Side-chain replacements in a minibinder against a TIGR02266 family protein

The target is a bacterial protein of the TIGR02266 family.

Target sequence: MSDGRPSRPLSDPHRRDPRRYRRRTVRVRVDYVSDTGAHRDTATTLGAGGVFVHTDRPLPRGTSLALRFRLPGGDRVHEIQGCVVWCRPASDAAAYAAGMGIRFTNPVAAAVLARDLRNLD

Starting binder sequence: MSRFERFRRAVEREVEREARRAISDRGKRRAMRKALRLARKFGQTDISGVRVMTDFMWDQAVEHIERNQ

Computed backbone of the complex, before any changes:
Amino acid sequence: MSDGRPSRPLSDPHRRDPRRYRRRTVRVRVDYVSDTGAHRDTATTLGAGGVFVHTDRPLPRGTSLALRFRLPGGDRVHEIQGCVVWCRPASDAAAYAAGMGIRFTNPVAAAVLARDLRNLD
Amino acid sequence: MSRFERFRRAVEREVEREARRAISDRGKRRAMRKALRLARKFGQTDISGVRVMTDFMWDQAVEHIERNQ
């Protein structure tokens, strides 16, 4: 039997697992505003549904806020409304970072972010 | 400790347990199922927020495990 099959798109022996590229750990500086003031902190773990903001002073769960940030290498300023849905206080942050998880609440802005996240790498 | 804090810690433990068992779509679905069961037990009504929290906890647990291997 001769090998007459078309070349596989996966002939590269170190081809990447698509699931690895869906999980984006990016570090971005985020400006965010709530009814109690304006803040700037580092955010990571960006996804289509939200972001985790690193801070020793998380805002209370339920707080509405507006976030502004750029992705690495990108020119777009993302402006996204969100809500604090959970907090990890510094006193409970031994294995994982202290901060707050934000759910995005503007689906149009979140979709733009999701598209840009898919195009990173 | 508040009820939500007990809930959050419980979900965090279950997510880490499931990630240590298998870093896979099936493992994530098991973790999510357990988180939703805990949400009911702890009276949490914002299910969308619970899913967002659990999804981030999964990613954080996977990163932690992979970094320490």
């Amino acid at each position: 039997m001769s090998d007459g099959r078309p070349s596989r798109p996966l002939s590269d022996p170190h081809r990447r697992d698509p699931r690895r590229y869906r999980r984006r750990t990016v570090r971005v500086r985020v400006d965010y505003v709530s009814d109690t003031g304006a803040h700037r902190d580092t955010a990571t773990t960006l996804g289509a549904g939200g972001v985790f903001v690193h801070t020793d002073r998380p805002l209370p769960r339920g707080t509405s806020l507006a976030l502004r940030f750029r992705l690495p290498g990108g020119d777009r300023v993302h402006e996204i409304q969100g809500c604090v849905v959970w907090c990890r206080p510094a006193s409970d942050a031994a294995a994982y970072a202290a901060g707050m998880g934000i759910r995005f609440t503007n689906p149009v802005a979140a979709a733009v972010l999701a598209r840009d996240l898919r195009n990173l790498d | 400790m508040s009820r939500f804090e007990r809930f959050r810690r419980a979900v965090e433990r279950e997510v880490e347990r499931e990630a240590r068992r298998a870093i896979s779509d099936r493992g994530k679905r098991r973790a999510m199922r357990k988180a939703l069961r805990l949400a009911r037990k702890f009276g949490q009504t914002d299910i969308s927020g619970v899913r967002v929290m659990t999804d981030f906890m999964w990613d954080q647990a996977v990163e932690h495990i992979e970094r320490n291997q």

All structures and outcomes here come from computational prediction rather than measurement, so real binding may differ.

The first variant, R8H+G49I, came out far behind the starting design in the prediction. R8, in the binder's first helix, had lain against target W86, hydrogen-bonded to the backbone of target C87 and formed a salt bridge with target D92. The shorter, mostly uncharged histidine held on to W86 alone, adding a hydrogen bond there. In the third helix, isoleucine pressed against target V85 and R103, which glycine had only grazed. The loss of arginine's polar contacts is a plausible cause, but the two replacements could not be judged separately.

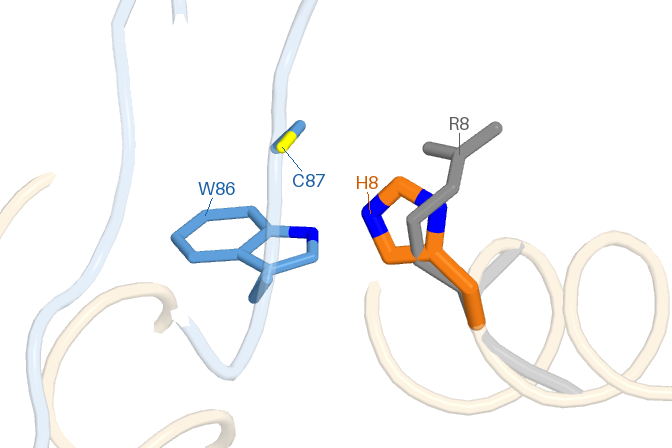
R8H near target W86 and C87, with the old binder laid onto the new pose and the old side chain in gray, the new in orange and target residues in blue. In every panel, a dashed line is a polar contact in that particular model; only those that persist from model to model count as bonds in the text.

M53T was predicted to bind more weakly than the starting design. Methionine in the third helix had rested against target W86; threonine kept that contact and added a hydrogen bond. A long, flexible, nonpolar side chain probably covers the indole ring better than a short polar one, and threonine is also less suited to a helix.

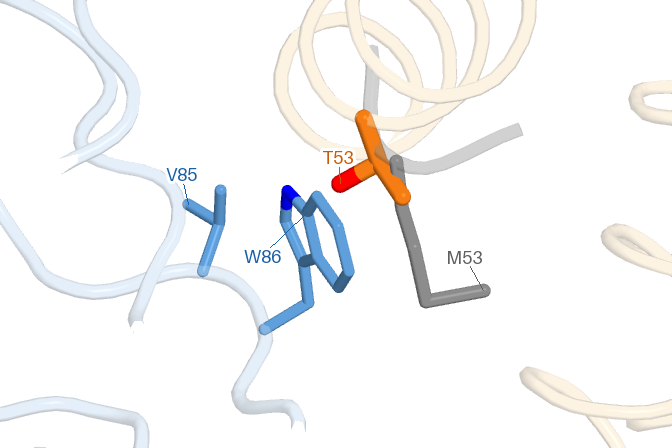
M53T with target V85 and W86.

G49A+Q60E came out ahead in the prediction and became the working design. Alanine settled against target V85, and it generally stabilizes a helix better than glycine. Further along the third helix, Q60 had hydrogen-bonded to target R88; glutamate turned this into a salt bridge while staying against target Y96. Both changes made chemical sense, and either or both could have supplied the gain.

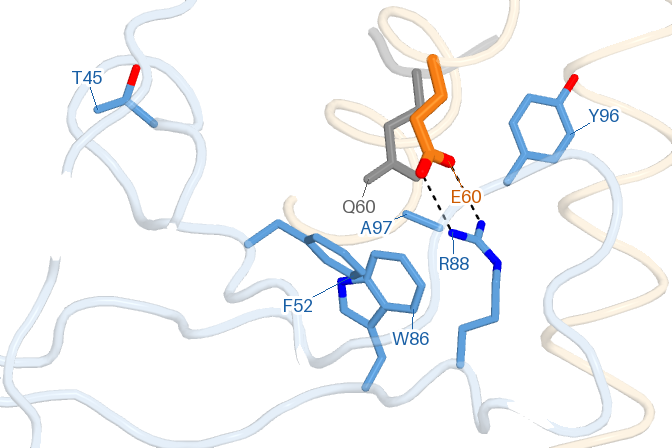
Q60E among target residues including F52, W86, R88 and Y96.

A61P was predicted to be very harmful. Alanine had made only slight contact with target Y96, yet with proline the binder could no longer be placed reliably on the target. Proline lacks the backbone NH that a helix needs for hydrogen bonding, so it probably distorted the third helix right beside E60.

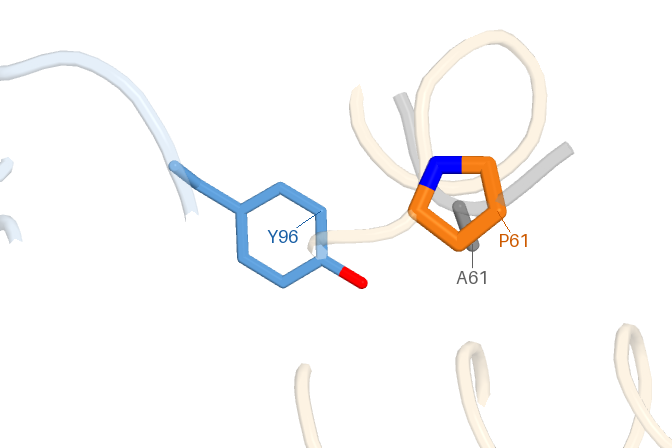
A61P near target Y96, with the variant laid onto the earlier design's pose.

With R8H+S24T, the binder was expected to be weaker than the working design. Histidine only brushed target W86, C87 and R88, losing arginine's backbone hydrogen bond and its salt bridge to target D92. Loop position 24 stayed at the fringe of target Y21 with either side chain. The contacts pointed toward position 8, although the threonine was not tested alone.

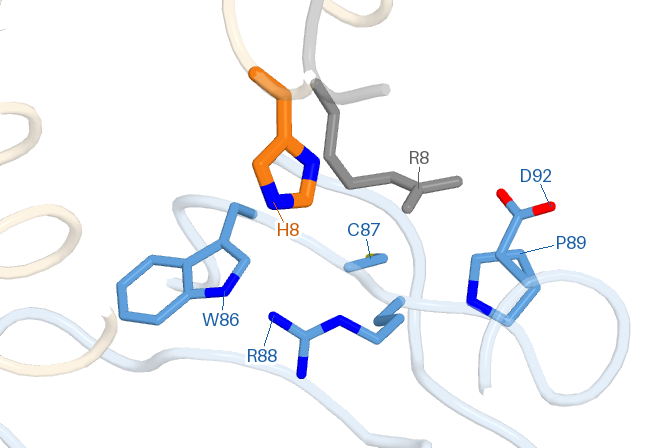
R8H with target W86, C87, R88, P89 and D92.

I23T+K28A left the prediction about level, and the working design was kept. The light contact of binder loop position 23 moved from target Y21 to P18. In the second helix, alanine removed a positive charge that had sat near target R23. That might have relieved some repulsion, but the binder's salt bridges to target R20 and R23 also disappeared, and no net benefit emerged.

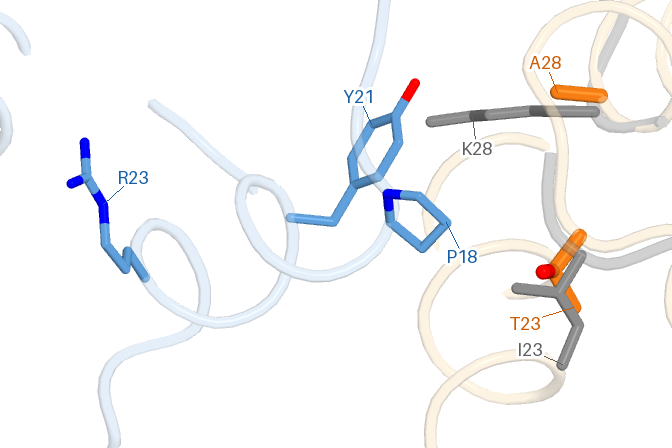
I23T+K28A near target P18, Y21 and R23.

R9I was predicted to be harmless but no improvement, so it was not carried forward. Arginine in the first helix had formed a salt bridge with target D92, which isoleucine scarcely reached. The bridge seemed dispensable, perhaps because neighboring binder R8 paired with the same aspartate.

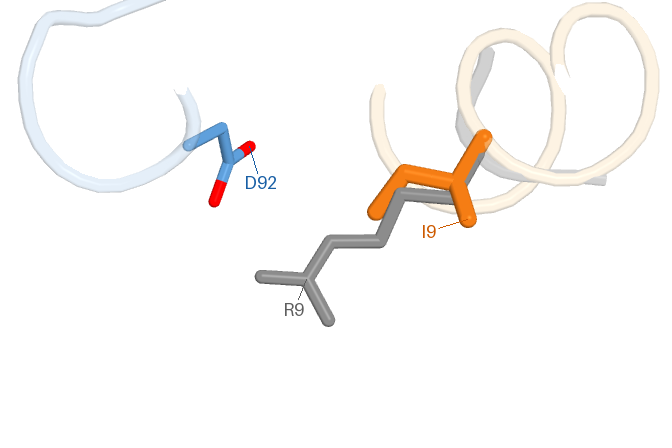
R9I beside target D92.

E60K was expected to hurt badly. Glutamate had paired with target R88 and lain against target Y96, whereas the lysine variant had no dependable bound position. Reversing the charge presumably turned attraction to R88 into repulsion. This fitted the earlier designs, in which neutral glutamine was workable and glutamate was part of an improvement.

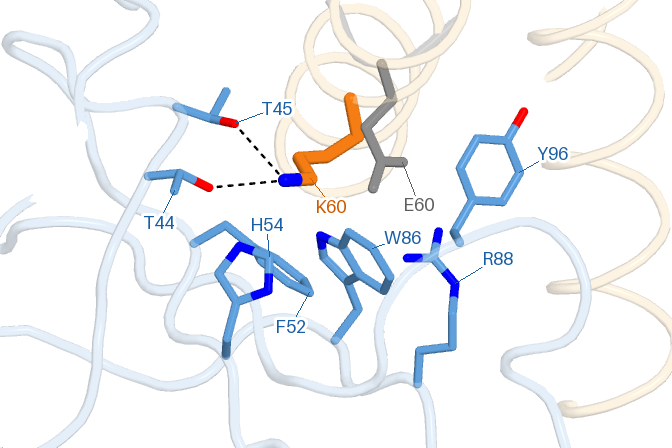
E60K among target residues including F52, W86, R88 and Y96.

R29A+S48E fell behind the working design in the prediction. Position 29, in the second helix, had no lasting contact with the target before or after. S48, early in the third helix, had hydrogen-bonded to target R103, and glutamate made only glancing contact instead of a salt bridge. Binder M57 also lost touch with target W86. Opposite charges need suitable geometry to pair, which may have been missing here, though an effect of R29A on the binder's own fold remained possible.

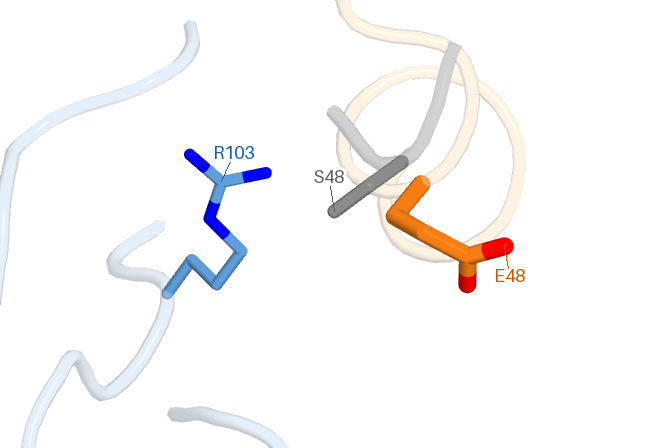
S48E beside target R103.

I23E made no appreciable difference to predicted binding and was set aside. This binder loop residue exchanged a faint contact with target Y21 for an equally faint one with target R16. Having accepted both threonine and glutamate, the position appeared too peripheral for its chemistry to matter much.

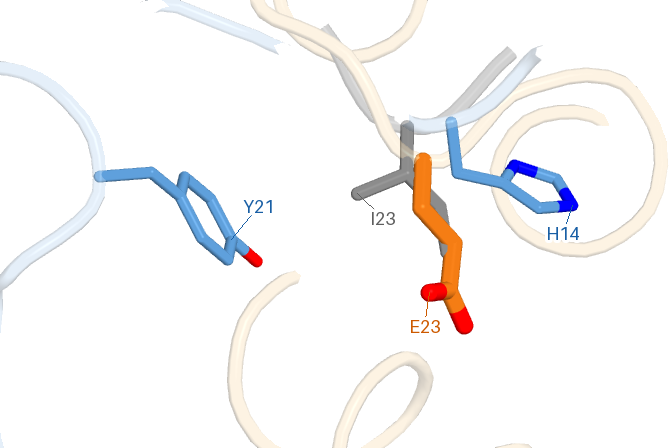
I23E near target H14 and Y21.

F4L+A61M was predicted to bind much more weakly. F4, near the start of the first helix, had touched both target R61 and W86, but leucine reached only R61. Methionine made fuller contact with target Y96 than alanine had, while binder E16 lost its hydrogen bond to that tyrosine. The missing aromatic contact, crowding around Y96, or both could have been responsible.

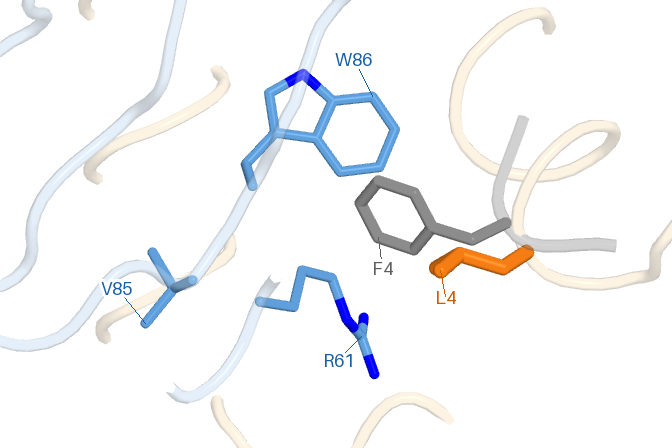
F4L with target R61, V85 and W86.

R8M on its own was expected to give a far weaker binder. Methionine lay against target C87 and R88 but lost the contact with W86, the backbone hydrogen bond to C87 and the salt bridge to D92. This isolated the importance of position 8. A long side chain was not enough, and arginine's charged, hydrogen-bonding tip apparently outweighed any repulsion from nearby target R88.

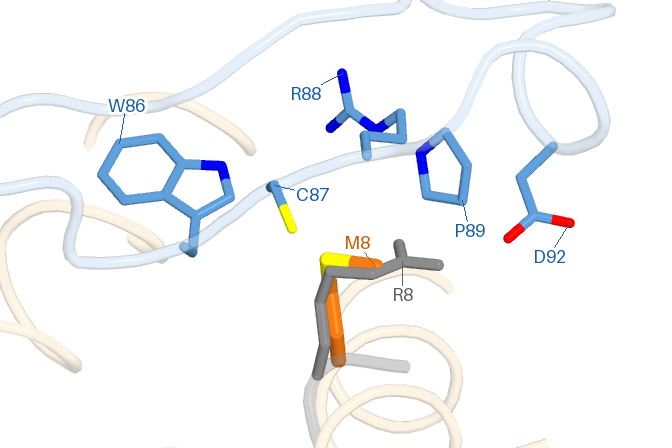
R8M with target W86, C87, R88, P89 and D92.

In the prediction, R8Y+M53A also came out far behind. Tyrosine lay against target W86 and R88 and hydrogen-bonded to the latter, but it did not reproduce arginine's bonds to target C87 and D92. Alanine at 53 still touched W86, with much less surface to offer. Single replacements at both positions had already been unfavorable, so each may have contributed.

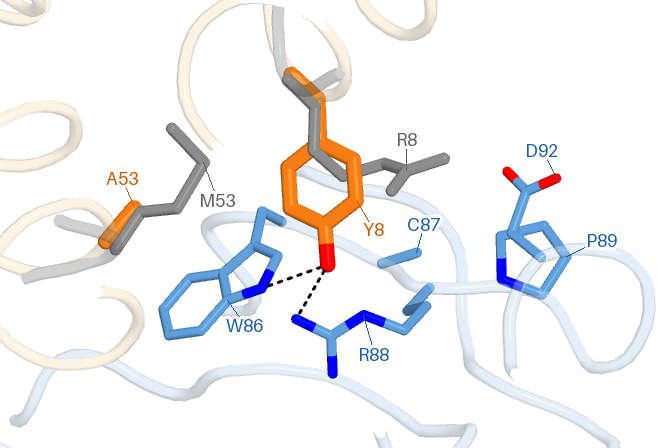
R8Y+M53A with target W86, C87, R88, P89 and D92.

F56Q was predicted to bind more tightly and became the working design, joining G49A and Q60E. Phenylalanine, in the middle of the third helix, had nestled among target T44, L46, F52 and W86. Glutamine sat against target T45 and hydrogen-bonded to W86 and to the backbone of target V51 and I102. Although the site was lined with aromatic rings, it also offered polar groups that phenylalanine could not satisfy. An amide can both donate and accept hydrogen bonds, which probably explains the advantage.

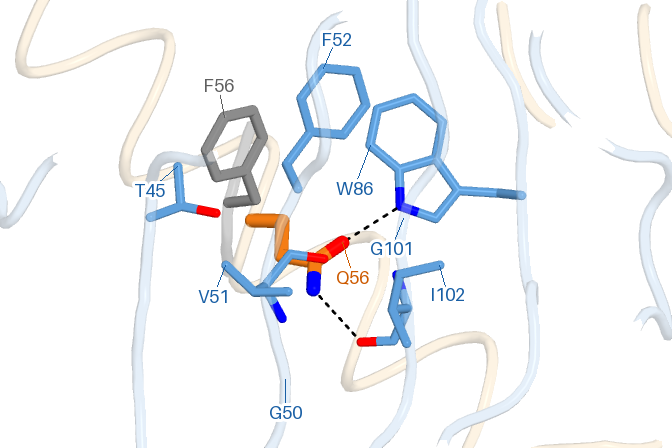
F56Q among target residues including T45, V51, F52, W86 and I102.

F4W was expected neither to help nor to hurt relative to this new working design, and phenylalanine was retained. Tryptophan touched the same target residues, R61 and W86. The site seemed to have room for a larger aromatic ring without rewarding the extra size.

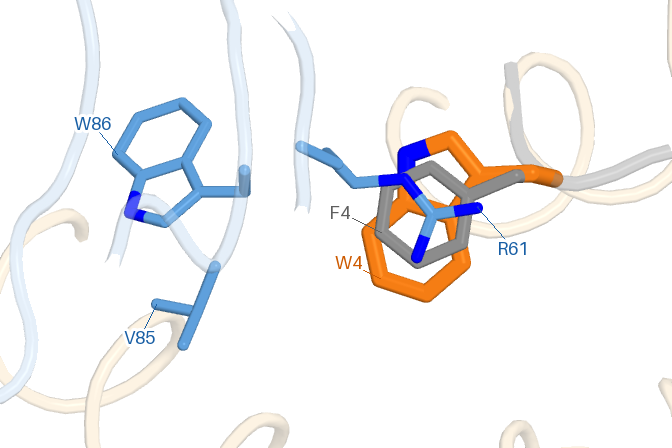
F4W with target R61, V85 and W86.

For E66L, predicted binding was essentially unchanged, and the replacement was dropped. Neither glutamate nor leucine, near the end of the third helix, made sustained contact with the target, so the added nonpolar surface presumably had nothing to engage.

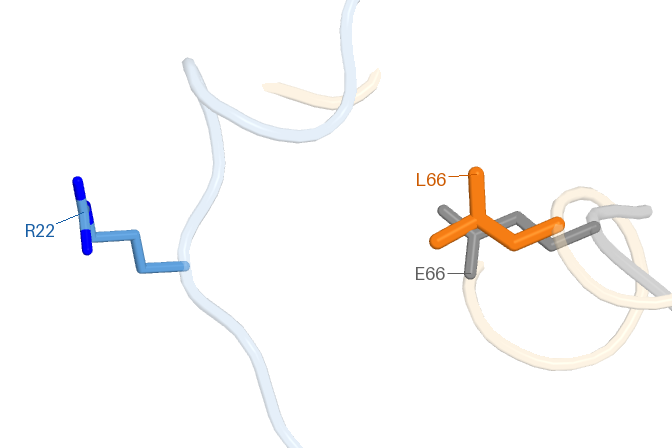
E66L shown with target R22.

E16Q was predicted to be harmless, with no gain to carry forward. Glutamate in the first helix had both touched and hydrogen-bonded to target Y96, and glutamine kept the contact without the bond. Neither that bond nor the negative charge appeared to contribute much.

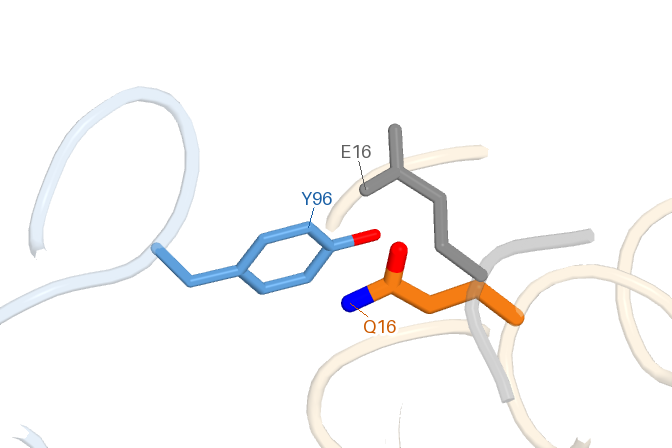
E16Q beside target Y96.

D25Y came out level with the working design in the prediction and was not adopted. At the start of the second helix, aspartate and tyrosine each rested against target Y21. That such different side chains performed alike suggested a permissive edge of the interface.

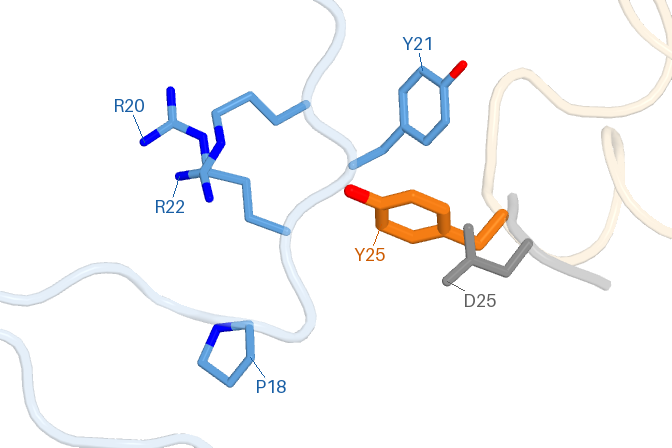
D25Y near target P18, R20, Y21 and R22.

E12V+D59E was expected to bind about as well as the working design, which again stayed in place. Valine in the first helix gave up glutamate's salt bridge with target R88 and only skimmed target Y96. In the third helix, glutamate touched target T45 as aspartate had. Binder E60 still paired with R88, which may have made the lost bridge expendable, although offsetting effects of the two replacements could not be excluded.

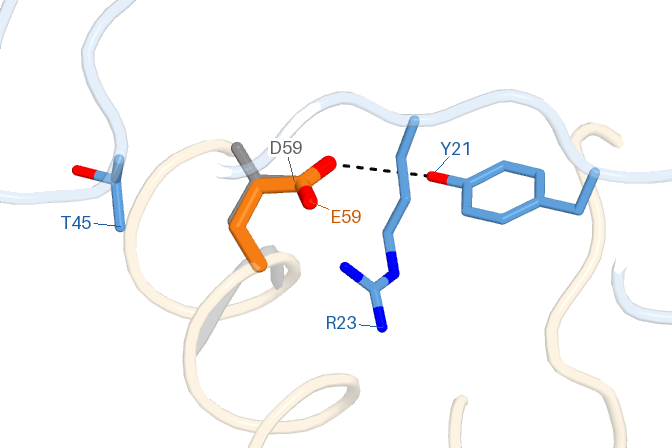
D59E near target Y21, R23 and T45.

The best design overall carried G49A+F56Q+Q60E. It came out far ahead of the starting design in the prediction, and its interface was modelled with confidence.

Final binder sequence: MSRFERFRRAVEREVEREARRAISDRGKRRAMRKALRLARKFGQTDISAVRVMTDQMWDEAVEHIERNQ

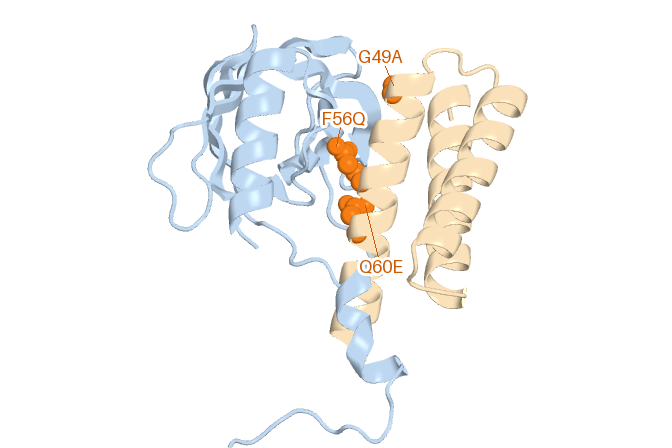
The final complex, with the target in pale blue, the binder in pale orange and side chains that differ from the start as orange spheres.

Taken together, the predictions favored a binder whose first and third helices gather around target W86 and R88. Position 8 called for arginine, which lay against W86 while bonding to target C87 and D92; every variant with histidine, methionine or tyrosine there fell behind. Position 56 favored glutamine over phenylalanine, apparently for its hydrogen bonds to W86 and the target backbone at V51 and I102. Position 60 suited glutamate facing R88, although its benefit was only seen together with alanine at 49, against target V85. Methionine at 53 was preferred for covering W86. Less certain, because the evidence came partly or wholly from paired replacements, were the preferences for an aromatic ring at 4 and for serine at 48 beside target R103.

Binder positions 9, 16, 23, 25 and 66 tolerated the replacements tried, as did 12, 28 and 59 within pairs, but none offered a predicted gain. The predictions argued against losing R8, shortening M53, placing a positive charge at 60 opposite target R88, or putting proline into the third helix at 61.